# Shaping a nanobody against Staphylococcus aureus SigS

How can a binder cover greasy and aromatic side chains on a helical surface while satisfying the charges and amides scattered among them? That was the problem posed by this site on the RNA polymerase sigma factor SigS of Staphylococcus aureus.

The target sequence was: MKFNDVYNKHHKIIHHLLKKYNISYNYDEYYQLLLIKMWQLSQIYKPSSKQSLSSFLFTRLNFYLIDLFRQQNQLKDVILCENNSPTLTEQPTYFNEHDLRLQDIFKLLNQRERLWLKLYLEGYKQFEIAEIMSLSLSTIKLIKMSVKRKCQHNFN

The starting nanobody was: EVQLVESGGGLVQPGGSLTLSCAASGFTFSDYVMAWYRQAPGKKRELVAGINEKGRTLYMDSVKGRFTISRDNAKNSVYLQMNSLRAEDTAVYYCARFPLTGRSPSLYSHWGQGTLVTVSS

Predicted complex (target, then binder):
């Protein structure tokens, strides 16, 4: 499927979604994120589906935008998972610790855990992560628990 | 720290060629979709070309057949070969990264500073 045809027919979906959520700050940045996502979605859309391409794009871009907002909040929760570990973080700091802590967390994770965390931060549901990683949902839950434990342990 | 550093811009005559390069650091380059965008004076930034982690490419109609995007994961670099340049290709060209689903944990650092391409006789 040629993406220029997809874009020419469907780019107004992006404008509609950005208007729907009253995004005026960083409009161009969100537009470009949704544009790249539209390209990725067009590569996985199956023409034999009961769902039209327009409906598929709208639904997936809408969820992606919502998950982008959640990812911002979830990233803060992951970085600040030490809310029960005040002593190590009581020192004053004037730099952006969120980016540094994410890098530190990634260093402690094995390959499966890193992939799970990347997908989780991208807003995928746990069953979607299981499909992408070709693992059972119960295995995904164990990986999630391992990541949470490593995050809490190393940021006490 | 994520860094994207574009280079290779300059002045070129219509019909000429340039190769843009983008050197990436501070992230696992092979896990990202890379793209070139451009912004002409008084216009909004627009997508030019993209390349996913498996090497699949995307071109907008305005550049298809004239531009070629490529990546070298060993050098953490993405390139844009621009041929048959026209005056309307005059713009600042930006390298950008996107995760596999197009989501980024940091909006501040997923764009480079840009490299100017001027097509003029």
């Amino acid at each position: 499927m040629k993406f220029n045809d997809v874009y020419n027919k469907h780019h107004k979906i992006i404008h509609h979604l950005l208007k729907k959520y009253n995004i005026s700050y960083n409009y161009d940045e969100y537009y470009q994120l949704l544009l790249i996502k539209m390209w990725q979605l067009s590569q996985i859309y199956k023409p034999s589906s009961k769902q039209s391409l327009s409906s598929f794009l709208f639904t997936r871009l809408n969820f992606y935008l919502i998950d982008l907002f959640r990812q911002q909040n979830q990233l803060k929760d992951v970085i600040l998972c030490e809310n029960n570990s005040p002593t190590l973080t009581e020192q004053p700091t004037y730099f952006n610790e969120h980016d540094l802590r994410l890098q530190d967390i990634f260093k402690l994770l094995n390959q499966r855990e890193r992939l799970w965390l990347k997908l989780y931060l991208e807003g995928y549901k746990q069953f979607e992560i299981a499909e992408i990683m070709s693992l059972s949902l119960s295995t995904i839950k164990l990986i999630k628990m391992s990541v949470k434990r490593k995050c809490q342990h190393n940021f006490n | 720290e994520v860094q994207l550093v574009e280079s290779g811009g300059g002045l070129v005559q219509p019909g000429g060629s340039l190769t843009l390069s983008c050197a990436a650091s501070g992230f696992t380059f092979s896990d990202y979709v890379m793209a070139w965008y451009r912004q002409a004076p008084g216009k909004k930034r627009e997508l030019v070309a993209g390349i996913n982690e498996k090497g699949r490419t995307l071109y907008m109609d305005s550049v298809k057949g004239r531009f070629t995007i490529s990546r070298d994961n060993a050098k953490n670099s993405v390139y844009l070969q621009m041929n048959s340049l026209r005056a309307e290709d005059t713009a600042v060209y930006y390298c950008a990264r996107f995760p596999l689903t197009g989501r980024s944990p940091s909006l501040y650092s997923h764009w480079g500073q840009g490299t100017l391409v001027t097509v003029s006789s």

Every structure and outcome here came from computational prediction, and none from an experiment. Numbering runs sequentially along each chain, without an antibody scheme, and all substitutions were in the binder.

1. Under Ser104Tyr, in CDR3, predicted binding was preserved. Neither version had a reliable placement on SigS, so there were no contacts to interpret, and the starting nanobody remained the working design.

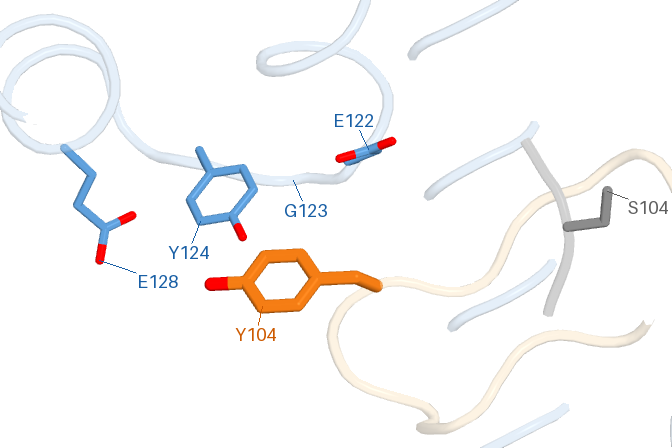
Ser104Tyr near target Glu122, Tyr124 and Glu128, with the old binder laid onto the new pose, the old side chain gray, the new one orange and target residues blue. Throughout, dashed lines are the polar contacts of just the one model drawn; the text goes by what most predictions agree on, which may be fewer bonds.

2. Versus the working design, Pro105Ile in CDR3 was predicted to bind worse. The pose was still too uncertain to say why, and the proline stayed.

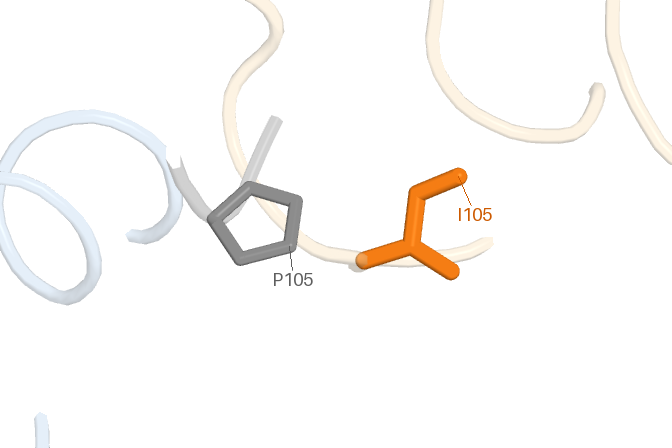
Pro105Ile, overlaid in the new pose, with no target residue close enough to draw.

3. With Ser109Ile in CDR3, the binder's modelled hold tightened. A credible pose emerged, in which the isoleucine lay against target Glu29, Gln32 and Leu33 and made a backbone hydrogen bond to Glu29. Its branched hydrocarbon probably supplied a nonpolar anchor that serine could not, and it was kept.

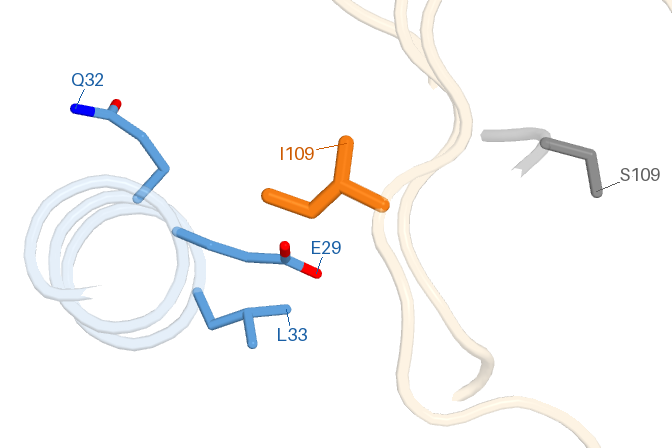
Ser109Ile, overlaid in the new pose, with target Glu29, Gln32 and Leu33.

4. Introduced together, Arg56Ser and Thr57Ile in CDR2 and Tyr108Arg in CDR3 were a slight improvement for predicted binding. Before and after, position 56 only grazed target Trp39 and Gln43, position 57 Trp39, and position 108 Glu29. Binder Asp61 lost a hydrogen bond to target Asn8. The contacts did not explain the gain, but all three were carried forward.

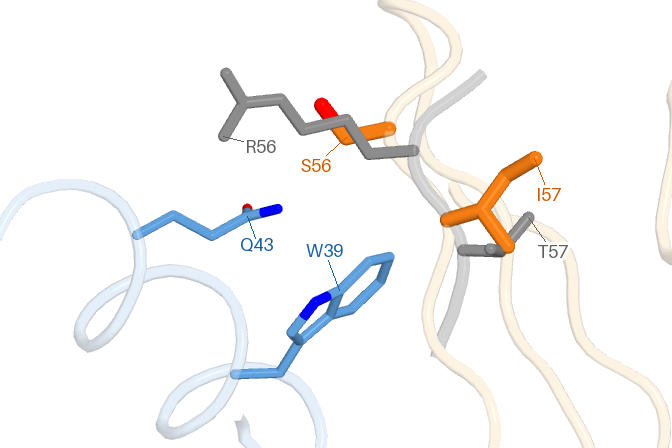
Arg56Ser and Thr57Ile with target Trp39 and Gln43.

5. Gly102Pro within CDR3 disfavored predicted binding. Glycine had brushed target Gln71, whereas proline rested on Asp67, Leu68 and Gln71. However, binder Leu107 lost its contact with target Gln71, and new contacts appeared at target Lys118, Glu122 and Tyr124. The rigid ring may have repositioned this version of the loop, and it was not kept.

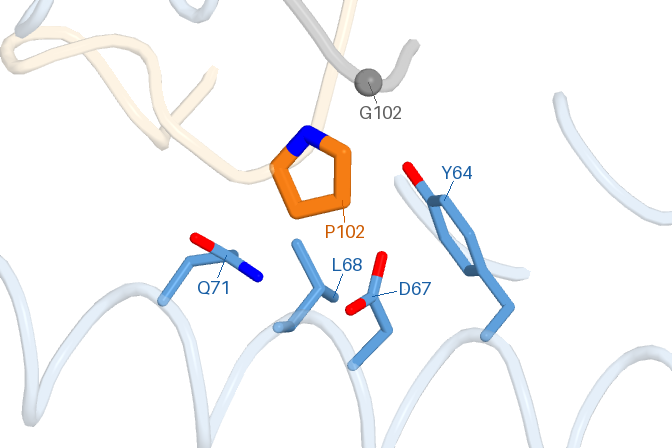
Gly102Pro, overlaid in the new pose, with target Tyr64, Asp67, Leu68 and Gln71.

6. Computed binding under Arg108Phe in CDR3 was about the same. Arginine had skimmed target Glu29; in a shifted pose, phenylalanine met target Leu119, Tyr124 and Ile132, while binder Tyr37 lost its grip on target Gln32. One set of contacts seemed to have been traded for another, and arginine stayed.

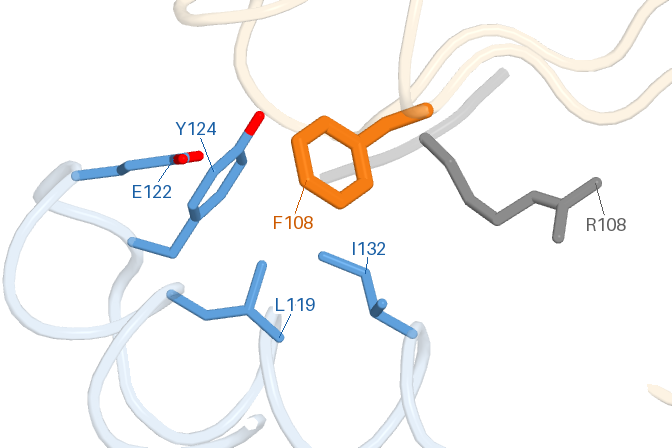
Arg108Phe, overlaid in the new pose, with target Leu119, Tyr124 and Ile132.

7. Compared with the working design, Gly50Trp in CDR2 was predicted to bind far worse. Glycine had sat just within reach of target Trp39, and with tryptophan no dependable pose remained. There was probably no room for a second large ring, and the substitution was dropped.

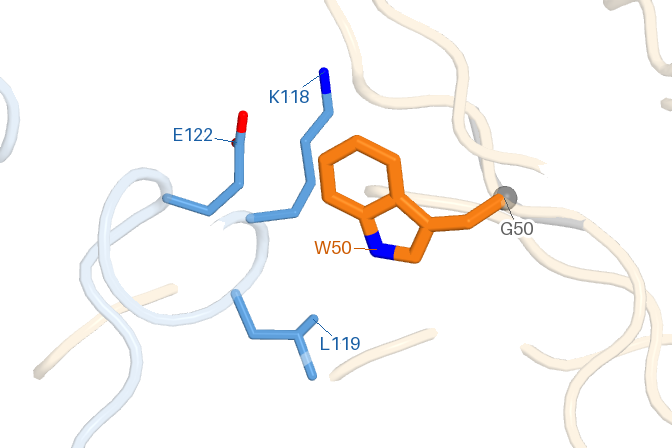
Gly50Trp, overlaid in the new pose, with target Lys118, Leu119 and Glu122.

8. With Pro105Ile, now tried in the updated CDR3, the modelled hold was essentially unchanged. Proline had lightly touched target Leu75, and isoleucine found no consistent partner. New contacts elsewhere, including a salt bridge from binder Arg103 to target Glu128, brought no net benefit, so proline remained.

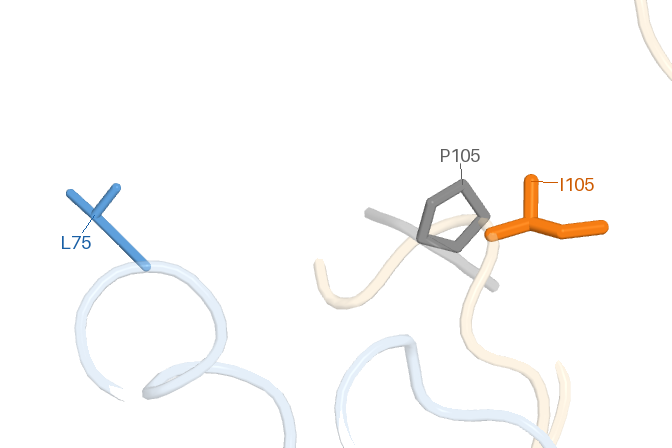
Pro105Ile with target Leu75.

9. Introduced into CDR3, Phe98Leu was a large setback for predicted binding. Phenylalanine had covered target Gln32, Leu33 and Ile36, and with leucine the binder had no reliable placement. Hydrophobicity alone was apparently insufficient, perhaps because the broad ring was needed to span neighboring helical turns. Phenylalanine stayed.

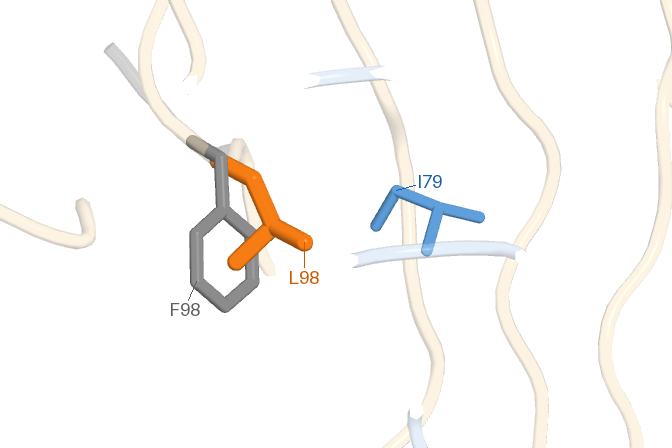
Phe98Leu, overlaid in the new pose, with target Ile79.

10. Thr101Asn within CDR3 slightly favored predicted binding. Threonine had only grazed target Lys37 and Tyr64, while asparagine, whose amide oxygen is a good acceptor, hydrogen-bonded to Lys37. That plausibly outweighed the lost packing between binder Ile109 and target Gln32, and the substitution was kept.

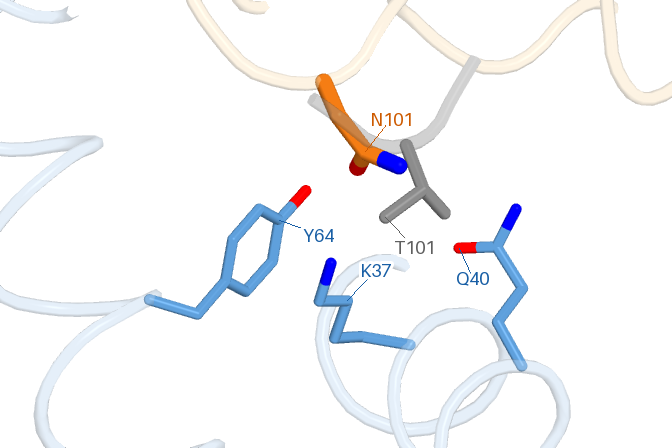
Thr101Asn with target Lys37, Gln40 and Tyr64.

11. Under Gly102Pro, now beside binder Asn101, computed binding was impaired. Proline lay against target Tyr64, Asp67 and Leu68 but gave up glycine's backbone hydrogen bond to target Gln71. Binder Ser104 gained such a bond, so the cost may have lain in the shape forced on this particular loop. Glycine stayed.

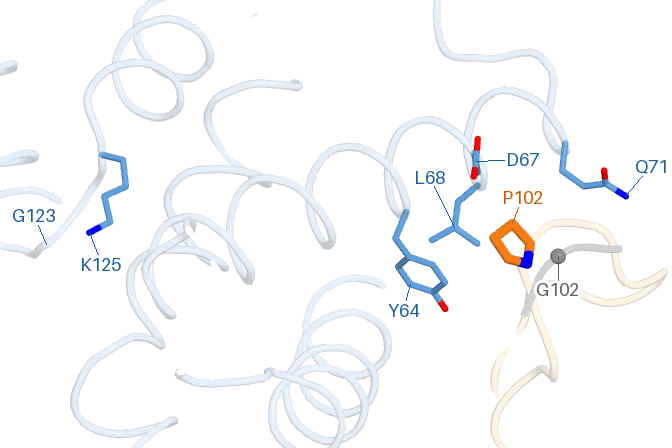
Gly102Pro with target Tyr64, Asp67, Leu68 and Gln71.

12. Versus the working design, the CDR2 combination Ile51Leu, Glu53Phe and Leu58Tyr was predicted to bind far worse. Position 51 still brushed target Trp39, and position 53, previously without a steady partner, just reached target Gln40. Tyrosine kept leucine's contacts with target Phe3 and Trp39 and added packing and a hydrogen bond to Asn4. These richer contacts left the loss unexplained, and all three substitutions were discarded.

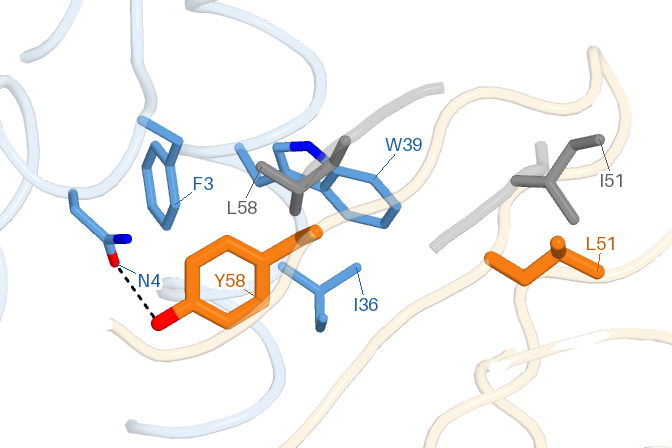
Leu58Tyr and Ile51Leu with target Phe3, Asn4, Ile36 and Trp39.

13. With Pro99Asn, Gly102Pro and Ser106Gly together in CDR3, the predicted hold tightened. Position 99 eased away from target Leu33, position 106 remained free, and Pro102 again exchanged the bond to target Gln71 for packing against Tyr64, Asp67 and Leu68. Binder Leu100 gained contacts with target Ile36 and Gln40 and a backbone hydrogen bond to Tyr64, although binder Leu107 and Ile109 each lost an interaction. Added flexibility at 99 and 106 may have let the loop accommodate a proline that had been unfavorable alone. All three entered the working design.

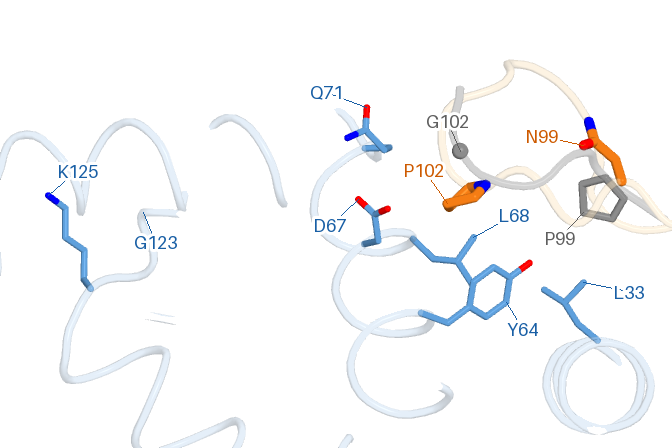
Gly102Pro and Pro99Asn with target Leu33, Tyr64, Asp67, Leu68 and Gln71.

14. Introduced into CDR2, Asn52Ser was neutral for predicted binding. Asparagine had leaned on target Trp39 and hydrogen-bonded to Gln43, whereas serine scarcely reached Trp39. Other changes, including a salt bridge from binder Asp61 to target Lys2, may have compensated. Asparagine was retained.

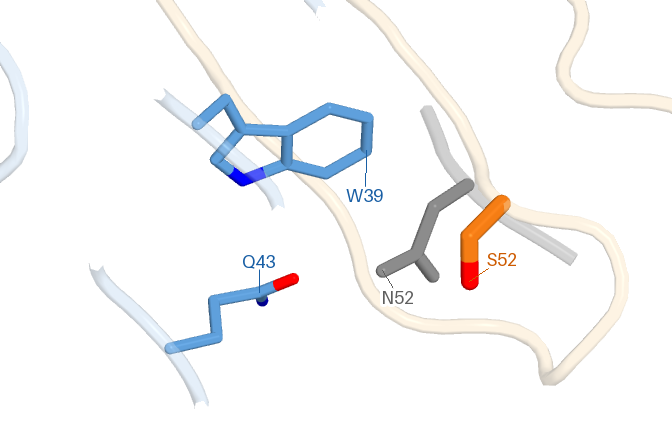
Asn52Ser with target Trp39 and Gln43.

15. Ser104Val within CDR3 slightly favored modelled binding. Neither residue touched the target consistently, and binder Phe98 lost its contact with target Gln32, so the interface offered no clear reason. Valine was carried forward.

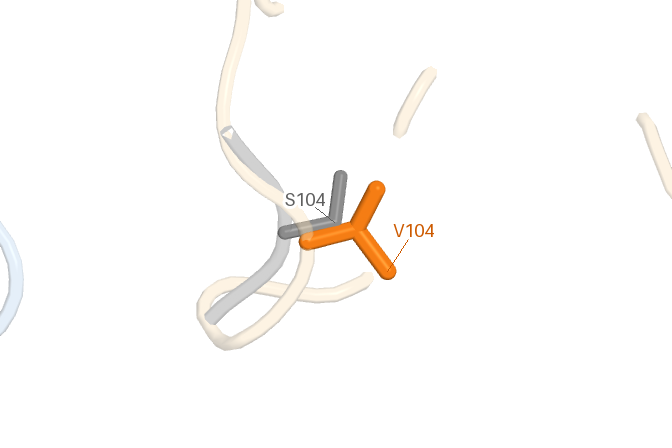
Ser104Val, with no target residue near enough to show.

16. Under Val33Thr in CDR1 with Arg103Leu and Ile109Ser in CDR3, predicted binding was severely impaired. The pose shifted, and threonine pressed more closely on target Trp39 than valine had. Position 103 abandoned its salt bridge with target Asp67 for the nonpolar Leu115, Leu119, Ile132 and Met133, while position 109 kept only faint contact with target Glu29 and Leu33. Reversing trial 3 probably contributed, though the effects could not be separated. None was kept.

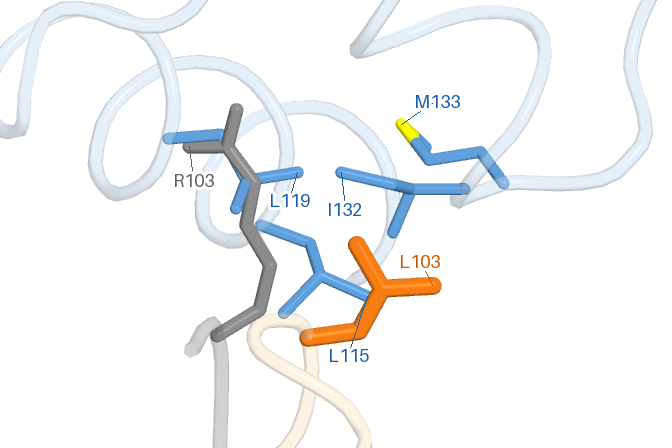
Arg103Leu, overlaid in the new pose, with target Leu115, Leu119, Ile132 and Met133.

17. Against the working design, Lys54Gly and Ser56Arg in CDR2 with Gly106Ser in CDR3 were predicted to bind worse. In both versions, positions 54 and 106 lacked steady partners and position 56 merely skimmed target Trp39 and Gln43. Target Ile36 lost contact with binder Leu47 and gained it with binder Val33. The cause was unclear, and the working design stood.

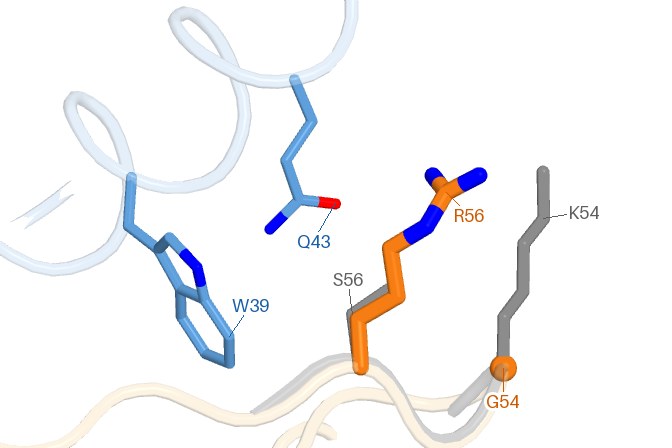
Ser56Arg and Lys54Gly, overlaid in the new pose, with target Trp39 and Gln43.

The best design was the one from trial 15, carrying Arg56Ser, Thr57Ile, Pro99Asn, Thr101Asn, Gly102Pro, Ser104Val, Ser106Gly, Tyr108Arg and Ser109Ile. It had a confidently modelled interface and was predicted to bind far better than the start.

Its sequence was: EVQLVESGGGLVQPGGSLTLSCAASGFTFSDYVMAWYRQAPGKKRELVAGINEKGSILYMDSVKGRFTISRDNAKNSVYLQMNSLRAEDTAVYYCARFNLNPRVPGLRIHWGQGTLVTVSS

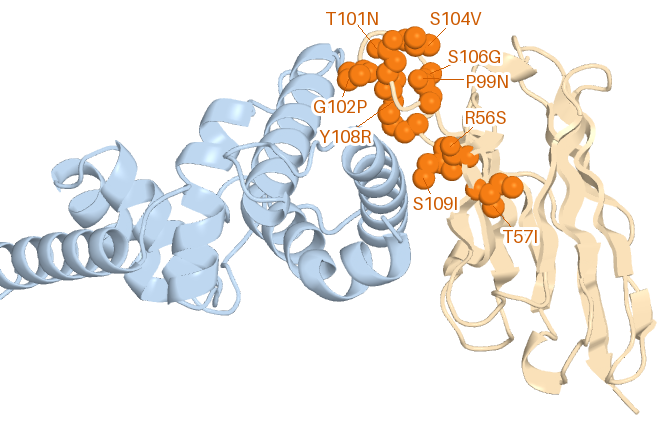
The whole final complex, with the target pale blue, the binder pale orange and side chains that differ from the start as orange spheres.

So what did this target want? The predictions chiefly favored nonpolar cover for the target helix bearing Glu29, Leu33 and Ile36, with an aromatic ring at binder position 98 and a branched hydrophobic side chain at 109. Binder Leu47, Leu100 and Arg108 added to that cover, while binder Leu58 lay against target Phe3 and Trp39.

Around this core, the favored model placed polar partners: binder Tyr37 with target Gln32, binder Asp61 and the Tyr59 backbone with target Asn4, and binder Arg103 with target Asp67. None of these was substituted alone. The bond from binder Asn52 to target Gln43 appeared dispensable, and asparagine was slightly preferred to threonine at binder position 101. Proline at 102, against target Tyr64, Asp67 and Leu68, was favored only alongside binder Asn99 and Gly106.

The predictions argued against great bulk at binder position 50, a smaller side chain at 98, and the combinations in trials 12, 16 and 17. They also cautioned against trusting added contacts, since variants that reached toward target residues 115 to 133 gained no predicted advantage.